# Designing a nanobody against an ABM domain protein

The target is an ABM domain-containing protein from Bacillota, or possibly one domain of it.

Target sequence: MKDDFGGYKMTLTIHVYYKGDGDSAIKFAREMLDSGLVEEIRNQKGNLKYEYFLPIEKEGTILLIDQWINQEALDEHHQSKTMQKILDLRKKYHLQMQVERYIEDDSGMPESDKSFIDTGN

Starting nanobody (VHH): QVQLVETGGGLVQPGGSLRLSCTASGFTSGIRAMTWYRQAPGKQRELVAVIAVRDGFSNYTDSVRGRFTISRDNTKNMVYLQMNSLKPEDTAVYYCNVNFGSSWGQGTQVTVSS

Here is the predicted structure of the unmutated complex.
């Protein structure tokens, strides 16, 4: 909760850093993609983004950026059968996680920031 | 180029209704979320509504919940905002956005006054 009066931020962004021995996290992410689980998650109620990235400076680590329309949608995802499959894969690959939680800036990108963004299209 | 064009604004009496439309073009990557923001004179722009593109699930800021409905045309990159039971405090320029991104249109003015 962000304030004392029960107001909720509308969207949530979760950064999940996965790490295991060797390239285990990378193999995990590949299996998530190849098994169709990523597409299944993207089709779940309120998912706004589910995408894996390779951090250039963190060898053997995978970053997931995971975005949901609200906490209720994320809670339903956590209770889903799809989540059980994810948990099984985390165990298979012996992964450790570090998680960061962010809220969307309700104002959107300021006009003053646009001058620092190259818009080649 | 990415372009966002908002239409449908106008002058309406309190209690009235308006339907805003937004067309999005020039996107080369997938659209995952579409949103409406509004900016009243002298105030910060605020997020009003969001729709998840794949399943159509939506969410709203508290001040418009139950009065506004965001929707989209699944066959087009269009998003709508149906605004019912309008109040003077809904007066603002309304903007759509895609994927919480950096591109903005010119917006469409909504004025609610007697």
């Amino acid at each position: 909760m962000k304030d004392d009066f029960g107001g909720y931020k509308m969207t949530l962004t979760i950064h999940v850093y996965y790490k295991g021995d060797g390239d285990s996290a990378i193999k995990f992410a590949r299996e998530m993609l190849d098994s169709g689980l990523v597409e299944e998650i993207r089709n779940q109620k309120g998912n706004l983004k589910y995408e894996y990235f390779l951090p250039i400076e963190k060898e053997g680590t995978i970053l997931l950026i995971d975005q949901w329309i609200n906490q209720e949608a994320l809670d339903e995802h956590h209770q889903s059968k799809t989540m059980q499959k994810i948990l099984d894969l985390r165990k298979k690959y012996h992964l450790q996680m570090q998680v960061e939680r962010y809220i969307e800036d309700d104002s959107g990108m300021p006009e003053s920031d646009k001058s620092f963004i190259d818009t080649g299209n | 180029q990415v372009q966002l064009v908002e239409t449908g604004g106008g002058l309406v009496q309190p209690g009235g209704s308006l339907r805003l439309s937004c067309t999005a073009s020039g996107f080369t990557s997938g659209i995952r979320a579409m949103t409406w923001y509004r900016q009243a004179p002298g105030k910060q722009r605020e997020l009003v509504a969001v729709i998840a593109v794949r399943d159509g699930f939506s969410n709203y800021t508290d001040s418009v919940r139950g009065r506004f409905t965001i929707s989209r045309d699944n066959t087009k990159n269009m998003v709508y905002l149906q605004m019912n039971s309008l109040k003077p405090e809904d007066t603002a320029v309304y903007y759509c956005n895609v994927n919480f991104g950096s591109s903005w249109g010119q917006g469409t003015q909504v004025t609610v006054s007697s």

Residues are numbered sequentially along each chain, without an antibody numbering scheme.

The site consists largely of target loops around M10, K45, I69 and D106, bordered by helical E39, R42 and N43 and strand residues L48, K49 and Q67. The binder's CDR2 faces the region from E39 to G46, along with M10 and I69. CDR1 meets L48 and K49, CDR3 reaches T11, L48, Q67, E104 and M109, and the framework lies along the loop beginning at D106.

All structures and binding changes here are computed predictions, and none has been confirmed by measurement. Each trial edits the binder and is compared with the parent sequence, the best design up to that point.

## 1. F100D

With F100D, predicted binding is sharply reduced. In the parent, this CDR3 phenylalanine packs against target T11, L48, Q67 and E104, but the variant has no reliable pose. Aspartate removes a broad nonpolar surface and would bring negative charge near target E104, and both changes plausibly cost binding. The parent sequence stays.

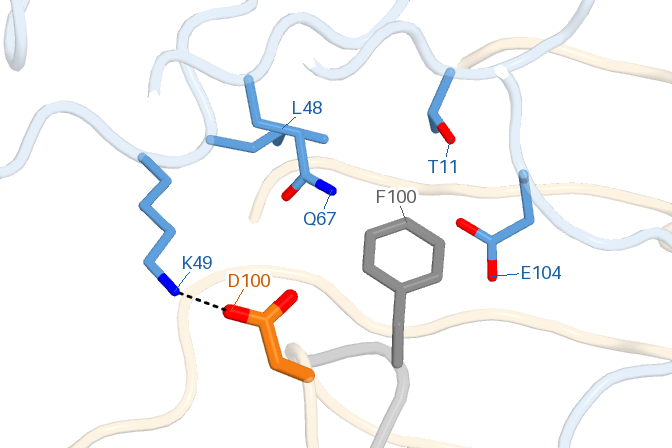
F100D near target T11, L48, Q67 and E104, with the old side chain gray, the new one orange and target residues blue. In every panel, a dashed line is a polar contact in that particular model; the description keeps to bonds found in a majority of the models.

## 2. V50E

V50E is computed to be strongly unfavorable. The CDR2 valine rests on target M10 and I69, and with glutamate the binder cannot be placed confidently. A charged group probably gives up its surrounding water here and gains little from such hydrophobic neighbors. Valine is kept.

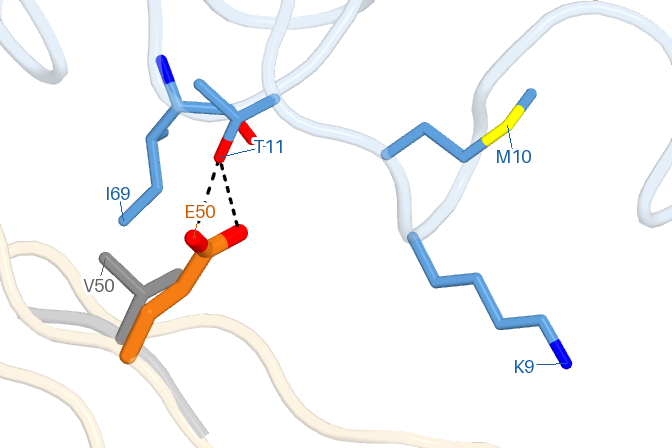
V50E beside target M10, T11 and I69.

## 3. G101P

The modelled interface deteriorates severely with G101P, which is discarded. Binder G101 only grazes target M109, so lost contacts hardly explain why the pose becomes uncertain. Proline restricts the backbone far more than glycine does, and may distort CDR3 next to F100.

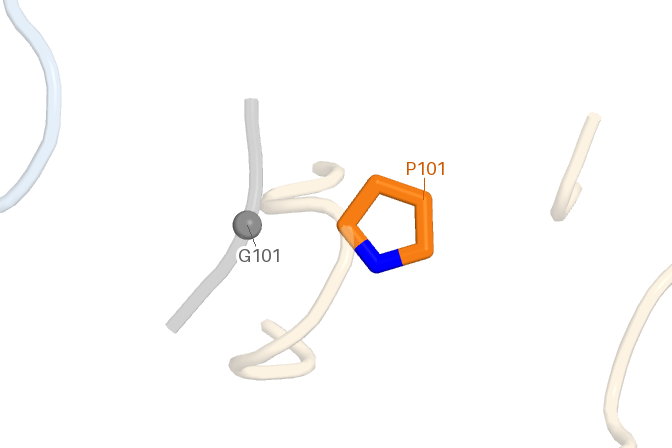
G101P laid onto the parent's pose, with no target residue near enough to draw.

## 4. N59D

N59D is expected to help, and it enters the parent sequence. The CDR2 asparagine hydrogen bonds to the backbone of target M10 and I69. Aspartate still packs against both, but now also touches target N70 and hydrogen bonds to it instead. A carboxylate is a strong acceptor, which may suit this partner.

Elsewhere, binder A33 meets target L48, binder R45 gains a hydrogen bond to the target S107 backbone, and binder F100 loses touch with target Q67.

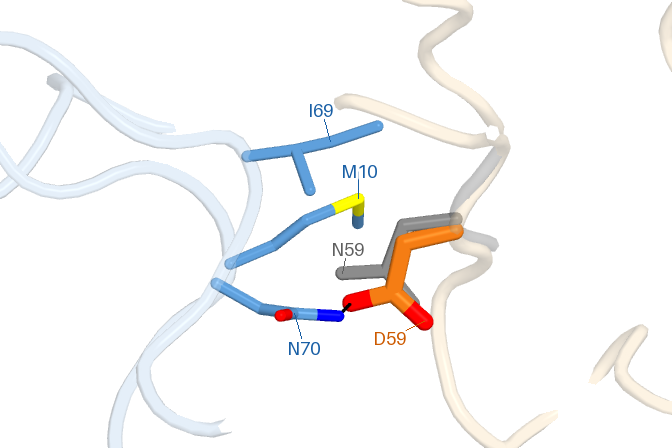
N59D among target M10, I69 and N70.

## 5. D59G

Predicted binding falls steeply with D59G. Glycine has no side chain to pack on target M10, I69 and N70 or to hydrogen bond with N70, and no trustworthy pose emerges. Those interactions seem important, although added backbone flexibility could also contribute. The parent retains D59.

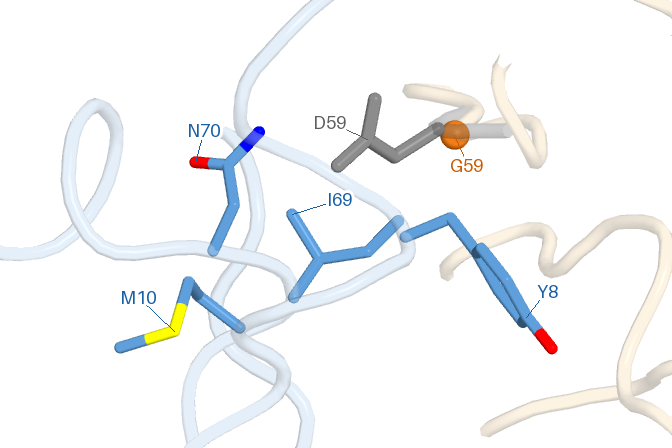
D59G near target Y8, M10, I69 and N70.

## 6. D55Q

With D55Q, the modelled interface improves, and the edit is carried forward. The CDR2 aspartate packs on target K45 and hydrogen bonds to the G46 backbone. Glutamine packs along target N43, Q44 and K45, and hydrogen bonds to the backbone of R42, Q44, G46 and N47.

Its longer side chain ends in an amide that both donates and accepts hydrogen bonds, a likely match for a loop with exposed backbone. The gain comes despite lost packing of binder A33 on target L48 and binder D59 on target N70.

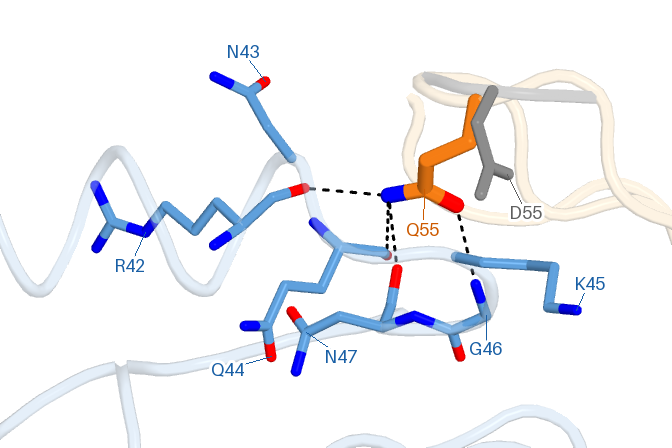
D55Q against the target stretch from R42 to N47.

## 7. Q55N

Q55N is expected to hurt, so glutamine stays. Asparagine keeps the backbone hydrogen bonds to target Q44 and G46 and the packing on K45. It loses the bonds to R42 and N47 and the packing on N43 and Q44, while binder F57 picks up contact with target G46. Since the amide is unchanged and the side chain is one carbon shorter, reach appears to matter.

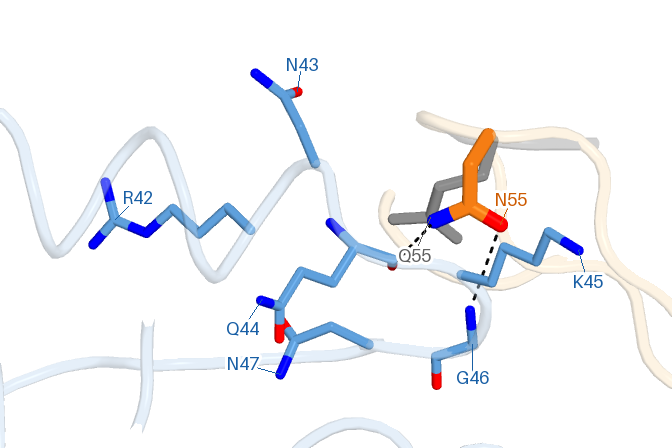
Q55N beside target R42 through N47.

## 8. V50D

Predicted binding is greatly reduced by V50D, and the parent is unchanged. Here the valine packs on target I69, whereas aspartate leaves the binder's placement unresolved. Both a long and a short acid have now fared badly, which suggests that the trouble is charge against a nonpolar surface.

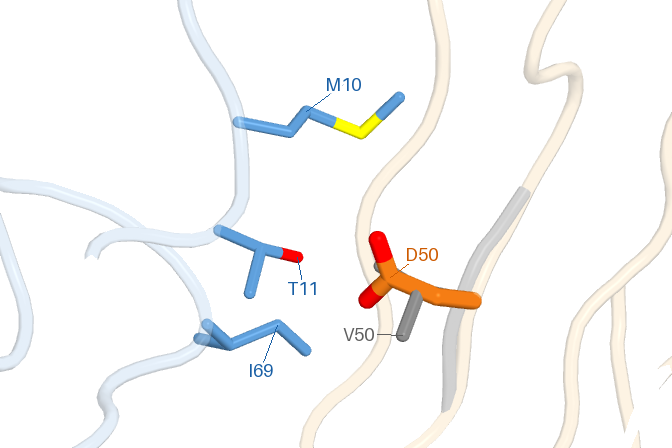
V50D laid onto the parent's pose, near target M10, T11 and I69.

## 9. S102G

S102G leaves predicted binding essentially unchanged. The CDR3 serine packs on target M109, which glycine only brushes, so this contact seems to contribute little. With no clear gain, the parent sequence keeps serine.

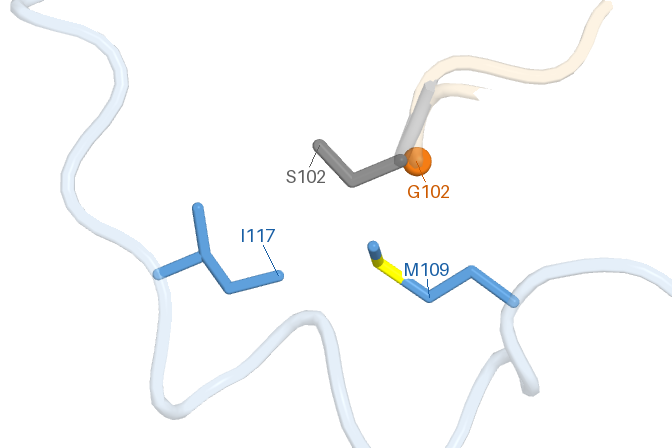
S102G near target M109 and I117.

## 10. D59N

The reversion D59N is computed to be unfavorable. In this parent's model, aspartate hydrogen bonds to target Y8 and N70 and packs on Y8 and I69. Asparagine returns to packing on M10 and I69, with a hydrogen bond to the I69 backbone. The bond to N70 again accompanies the better variant, supporting its likely value, and D59 remains.

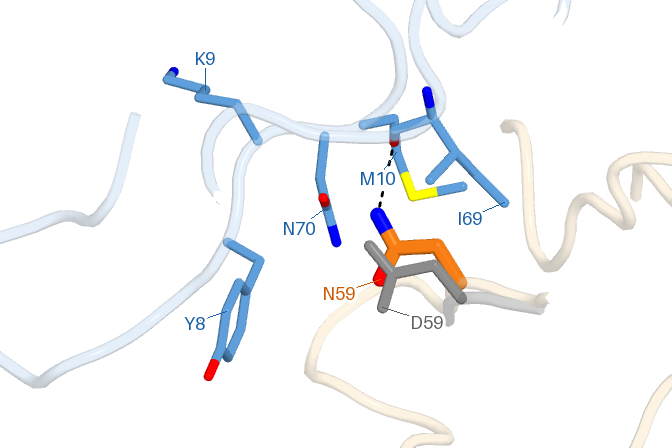
D59N among target Y8, M10, I69 and N70.

## 11. F57A

Predicted binding is improved by F57A, which joins the parent sequence. The CDR2 phenylalanine packs on target K45 and I69, while alanine touches only K45. Meanwhile, binder D59 regains its packing on target N70. Removing the ring may let the neighboring residues settle more closely, though the contacts do not establish this. A bulky side chain can touch more of the target without being the better choice.

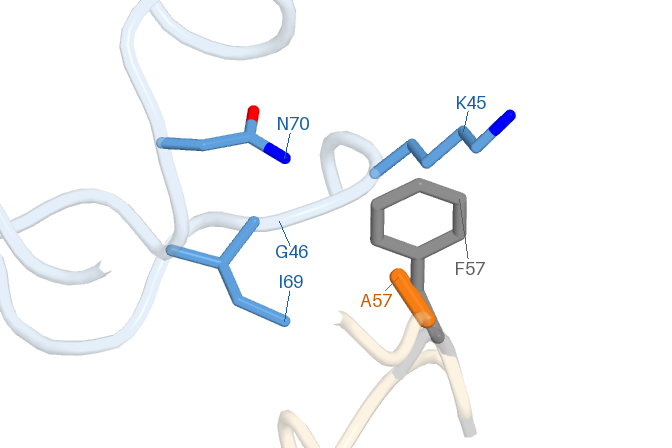
F57A near target K45, G46, I69 and N70.

## 12. R54L

R54L is expected to hurt considerably and is not kept. The CDR2 arginine forms a salt bridge with target E39, packs on R42 and hydrogen bonds to N43. Leucine makes only glancing contact with R42 and N43, probably lacking both the reach and the polarity that this helix calls for.

Other contacts shift too. Binder Y37 leaves target S107 and G108 to hydrogen bond with E104, and binder R32 trades one like-charged target neighbor, K49, for another, R42.

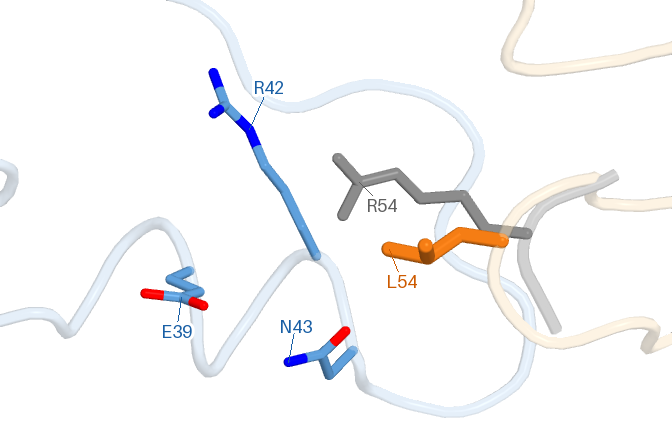
R54L facing target E39, R42 and N43.

## 13. F100I

Under F100I, the modelled interface deteriorates markedly. Isoleucine still packs on target T11 and E104, but misses L48 and Q67, which phenylalanine reaches in this parent. Hydrophobicity alone seems insufficient, and the breadth of the flat ring may be what spans the patch. Phenylalanine stays.

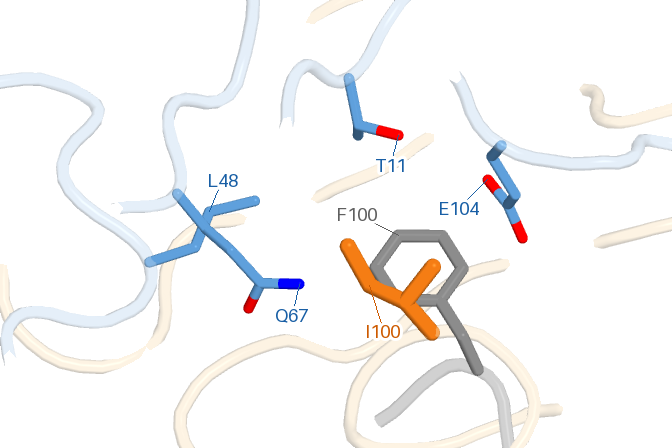
F100I among target T11, L48, Q67 and E104.

## 14. D59G

D59G, now made alongside Q55 and A57, is again computed to be highly unfavorable. Aspartate's packing and its hydrogen bond to target N70 give way to faint contact with target D3 and I69. Binder R45 also loses a hydrogen bond to the target S107 backbone. The intervening edits do not appear to make D59 dispensable, and it is retained.

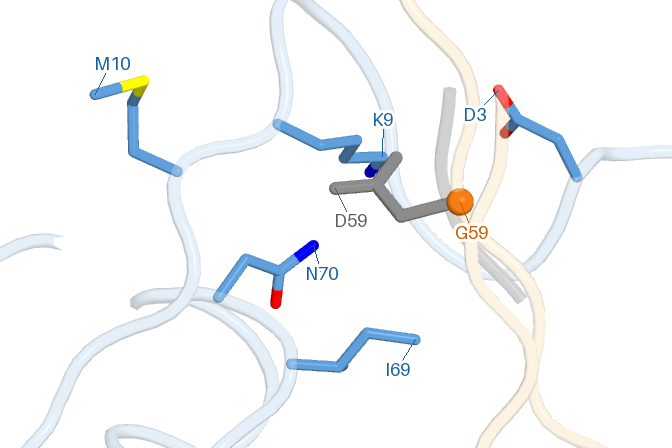
D59G near target D3, M10, I69 and N70.

## 15. Q55H

Predicted binding drops sharply with Q55H, so the parent stands. Histidine packs on target N43, Q44 and K45 just as glutamine does, but hydrogen bonds only to the N43 backbone. A rigid ring probably cannot reproduce the flexible amide's bonding geometry.

Binder F100 also loses target Q67, and a new salt bridge between binder D62 and target K2 does not make up the difference.

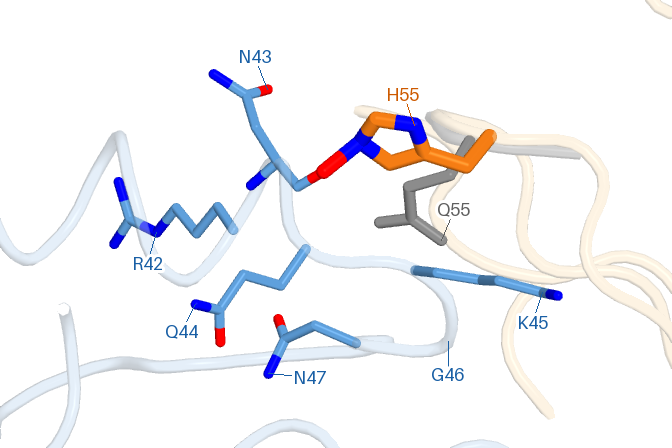
Q55H against target R42 through N47.

## 16. F100N

F100N is expected to hurt badly and is set aside. Asparagine hydrogen bonds to target E104 but gives up the ring's packing on T11, L48, Q67 and E104. Binder L47 also stops packing on target D106. Together with aspartate and isoleucine, this suggests that broad coverage matters more here than a polar bond.

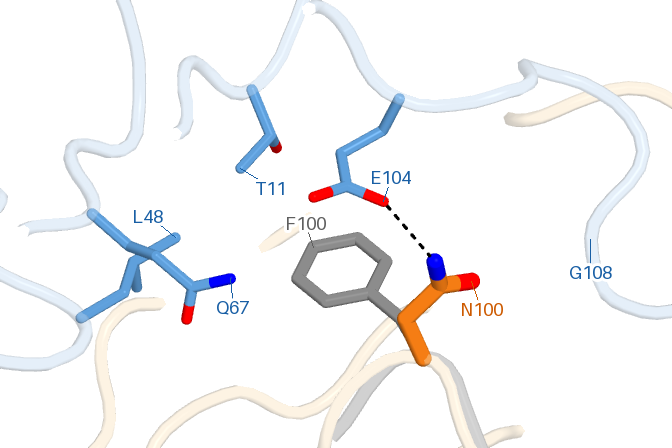
F100N near target T11, L48, Q67 and E104.

## 17. A52L

A52L brings a large reduction in predicted binding. The CDR2 alanine lies against target G46, and the leucine variant finds no dependable pose. Because glycine has no side chain, the target backbone can approach closely, probably leaving too little room for leucine. Alanine is kept.

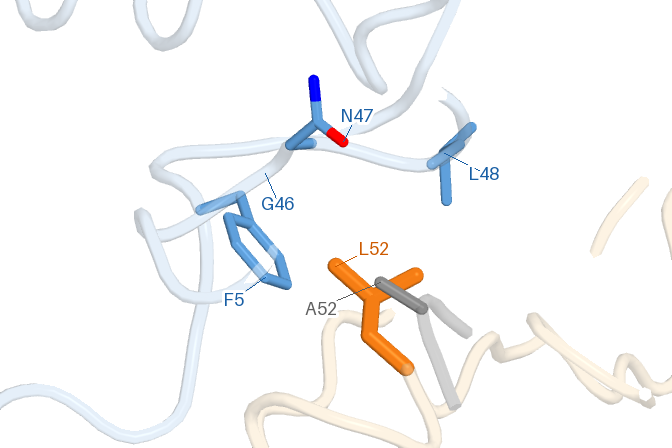
A52L near target F5, G46, N47 and L48.

## 18. D59E

With D59E, the modelled interface deteriorates greatly, and the binder adopts a different pose. Instead of contacting target M10, I69 and N70, the glutamate forms a salt bridge with target R42 and sits near the like charge of target E51. Charge is conserved, so the extra length probably fits the original site poorly. The parent keeps aspartate.

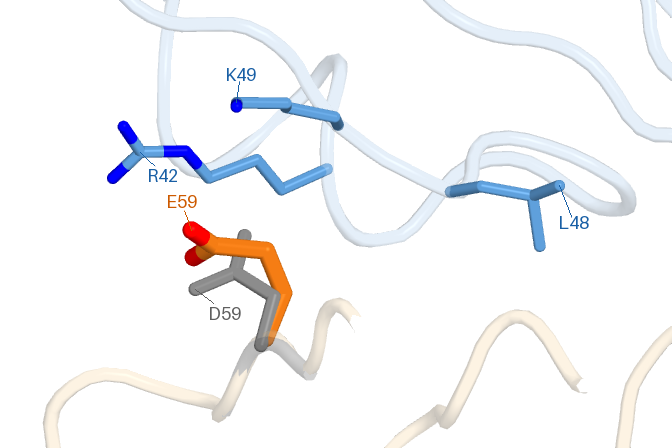
D59E near target R42, L48 and K49, with the old binder laid onto the new pose.

## The resulting design

The best design overall carries D55Q + F57A + N59D, all in CDR2. Its predicted binding is far better than that of the starting nanobody, and its interface is modelled with confidence.

Final sequence: QVQLVETGGGLVQPGGSLRLSCTASGFTSGIRAMTWYRQAPGKQRELVAVIAVRQGASDYTDSVRGRFTISRDNTKNMVYLQMNSLKPEDTAVYYCNVNFGSSWGQGTQVTVSS

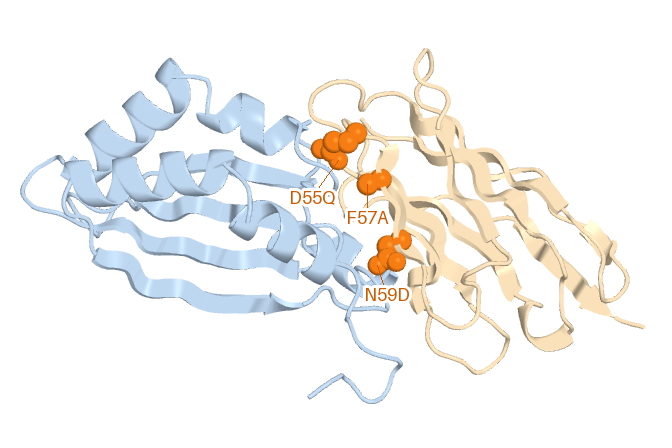
The final complex, with the target pale blue, the binder pale orange and the side chains that differ from the start as orange spheres.

## What this target wants from a binder

The predictions favor precisely sized polar side chains in CDR2. Binder R54 pairs with target E39 and hydrogen bonds to N43, Q55 bonds to the target backbone between R42 and N47, and D59 engages target N70. Leucine at 54, any of aspartate, asparagine or histidine at 55, and any of asparagine, glycine or glutamate at 59 are all expected to do worse.

The rest of this binder surface favors compact nonpolar residues: V50 against target I69, A52 against G46 and A57 beside K45. Acids at 50 and added bulk at 52 or 57 are best avoided.

In CDR3, the models favor the broad aromatic ring of F100 across target T11, L48, Q67 and E104, and disfavor proline at 101. Position 102 tolerates serine or glycine. Binder R32 contacts target L48 and K49, while framework Y37, R45, L47 and W104 line the target's D106 to M109 loop, although no trial tests these positions.

Above all, the predictions favor matching length and shape as well as chemistry, since even the conservative edits Q55N and D59E are computed to weaken binding.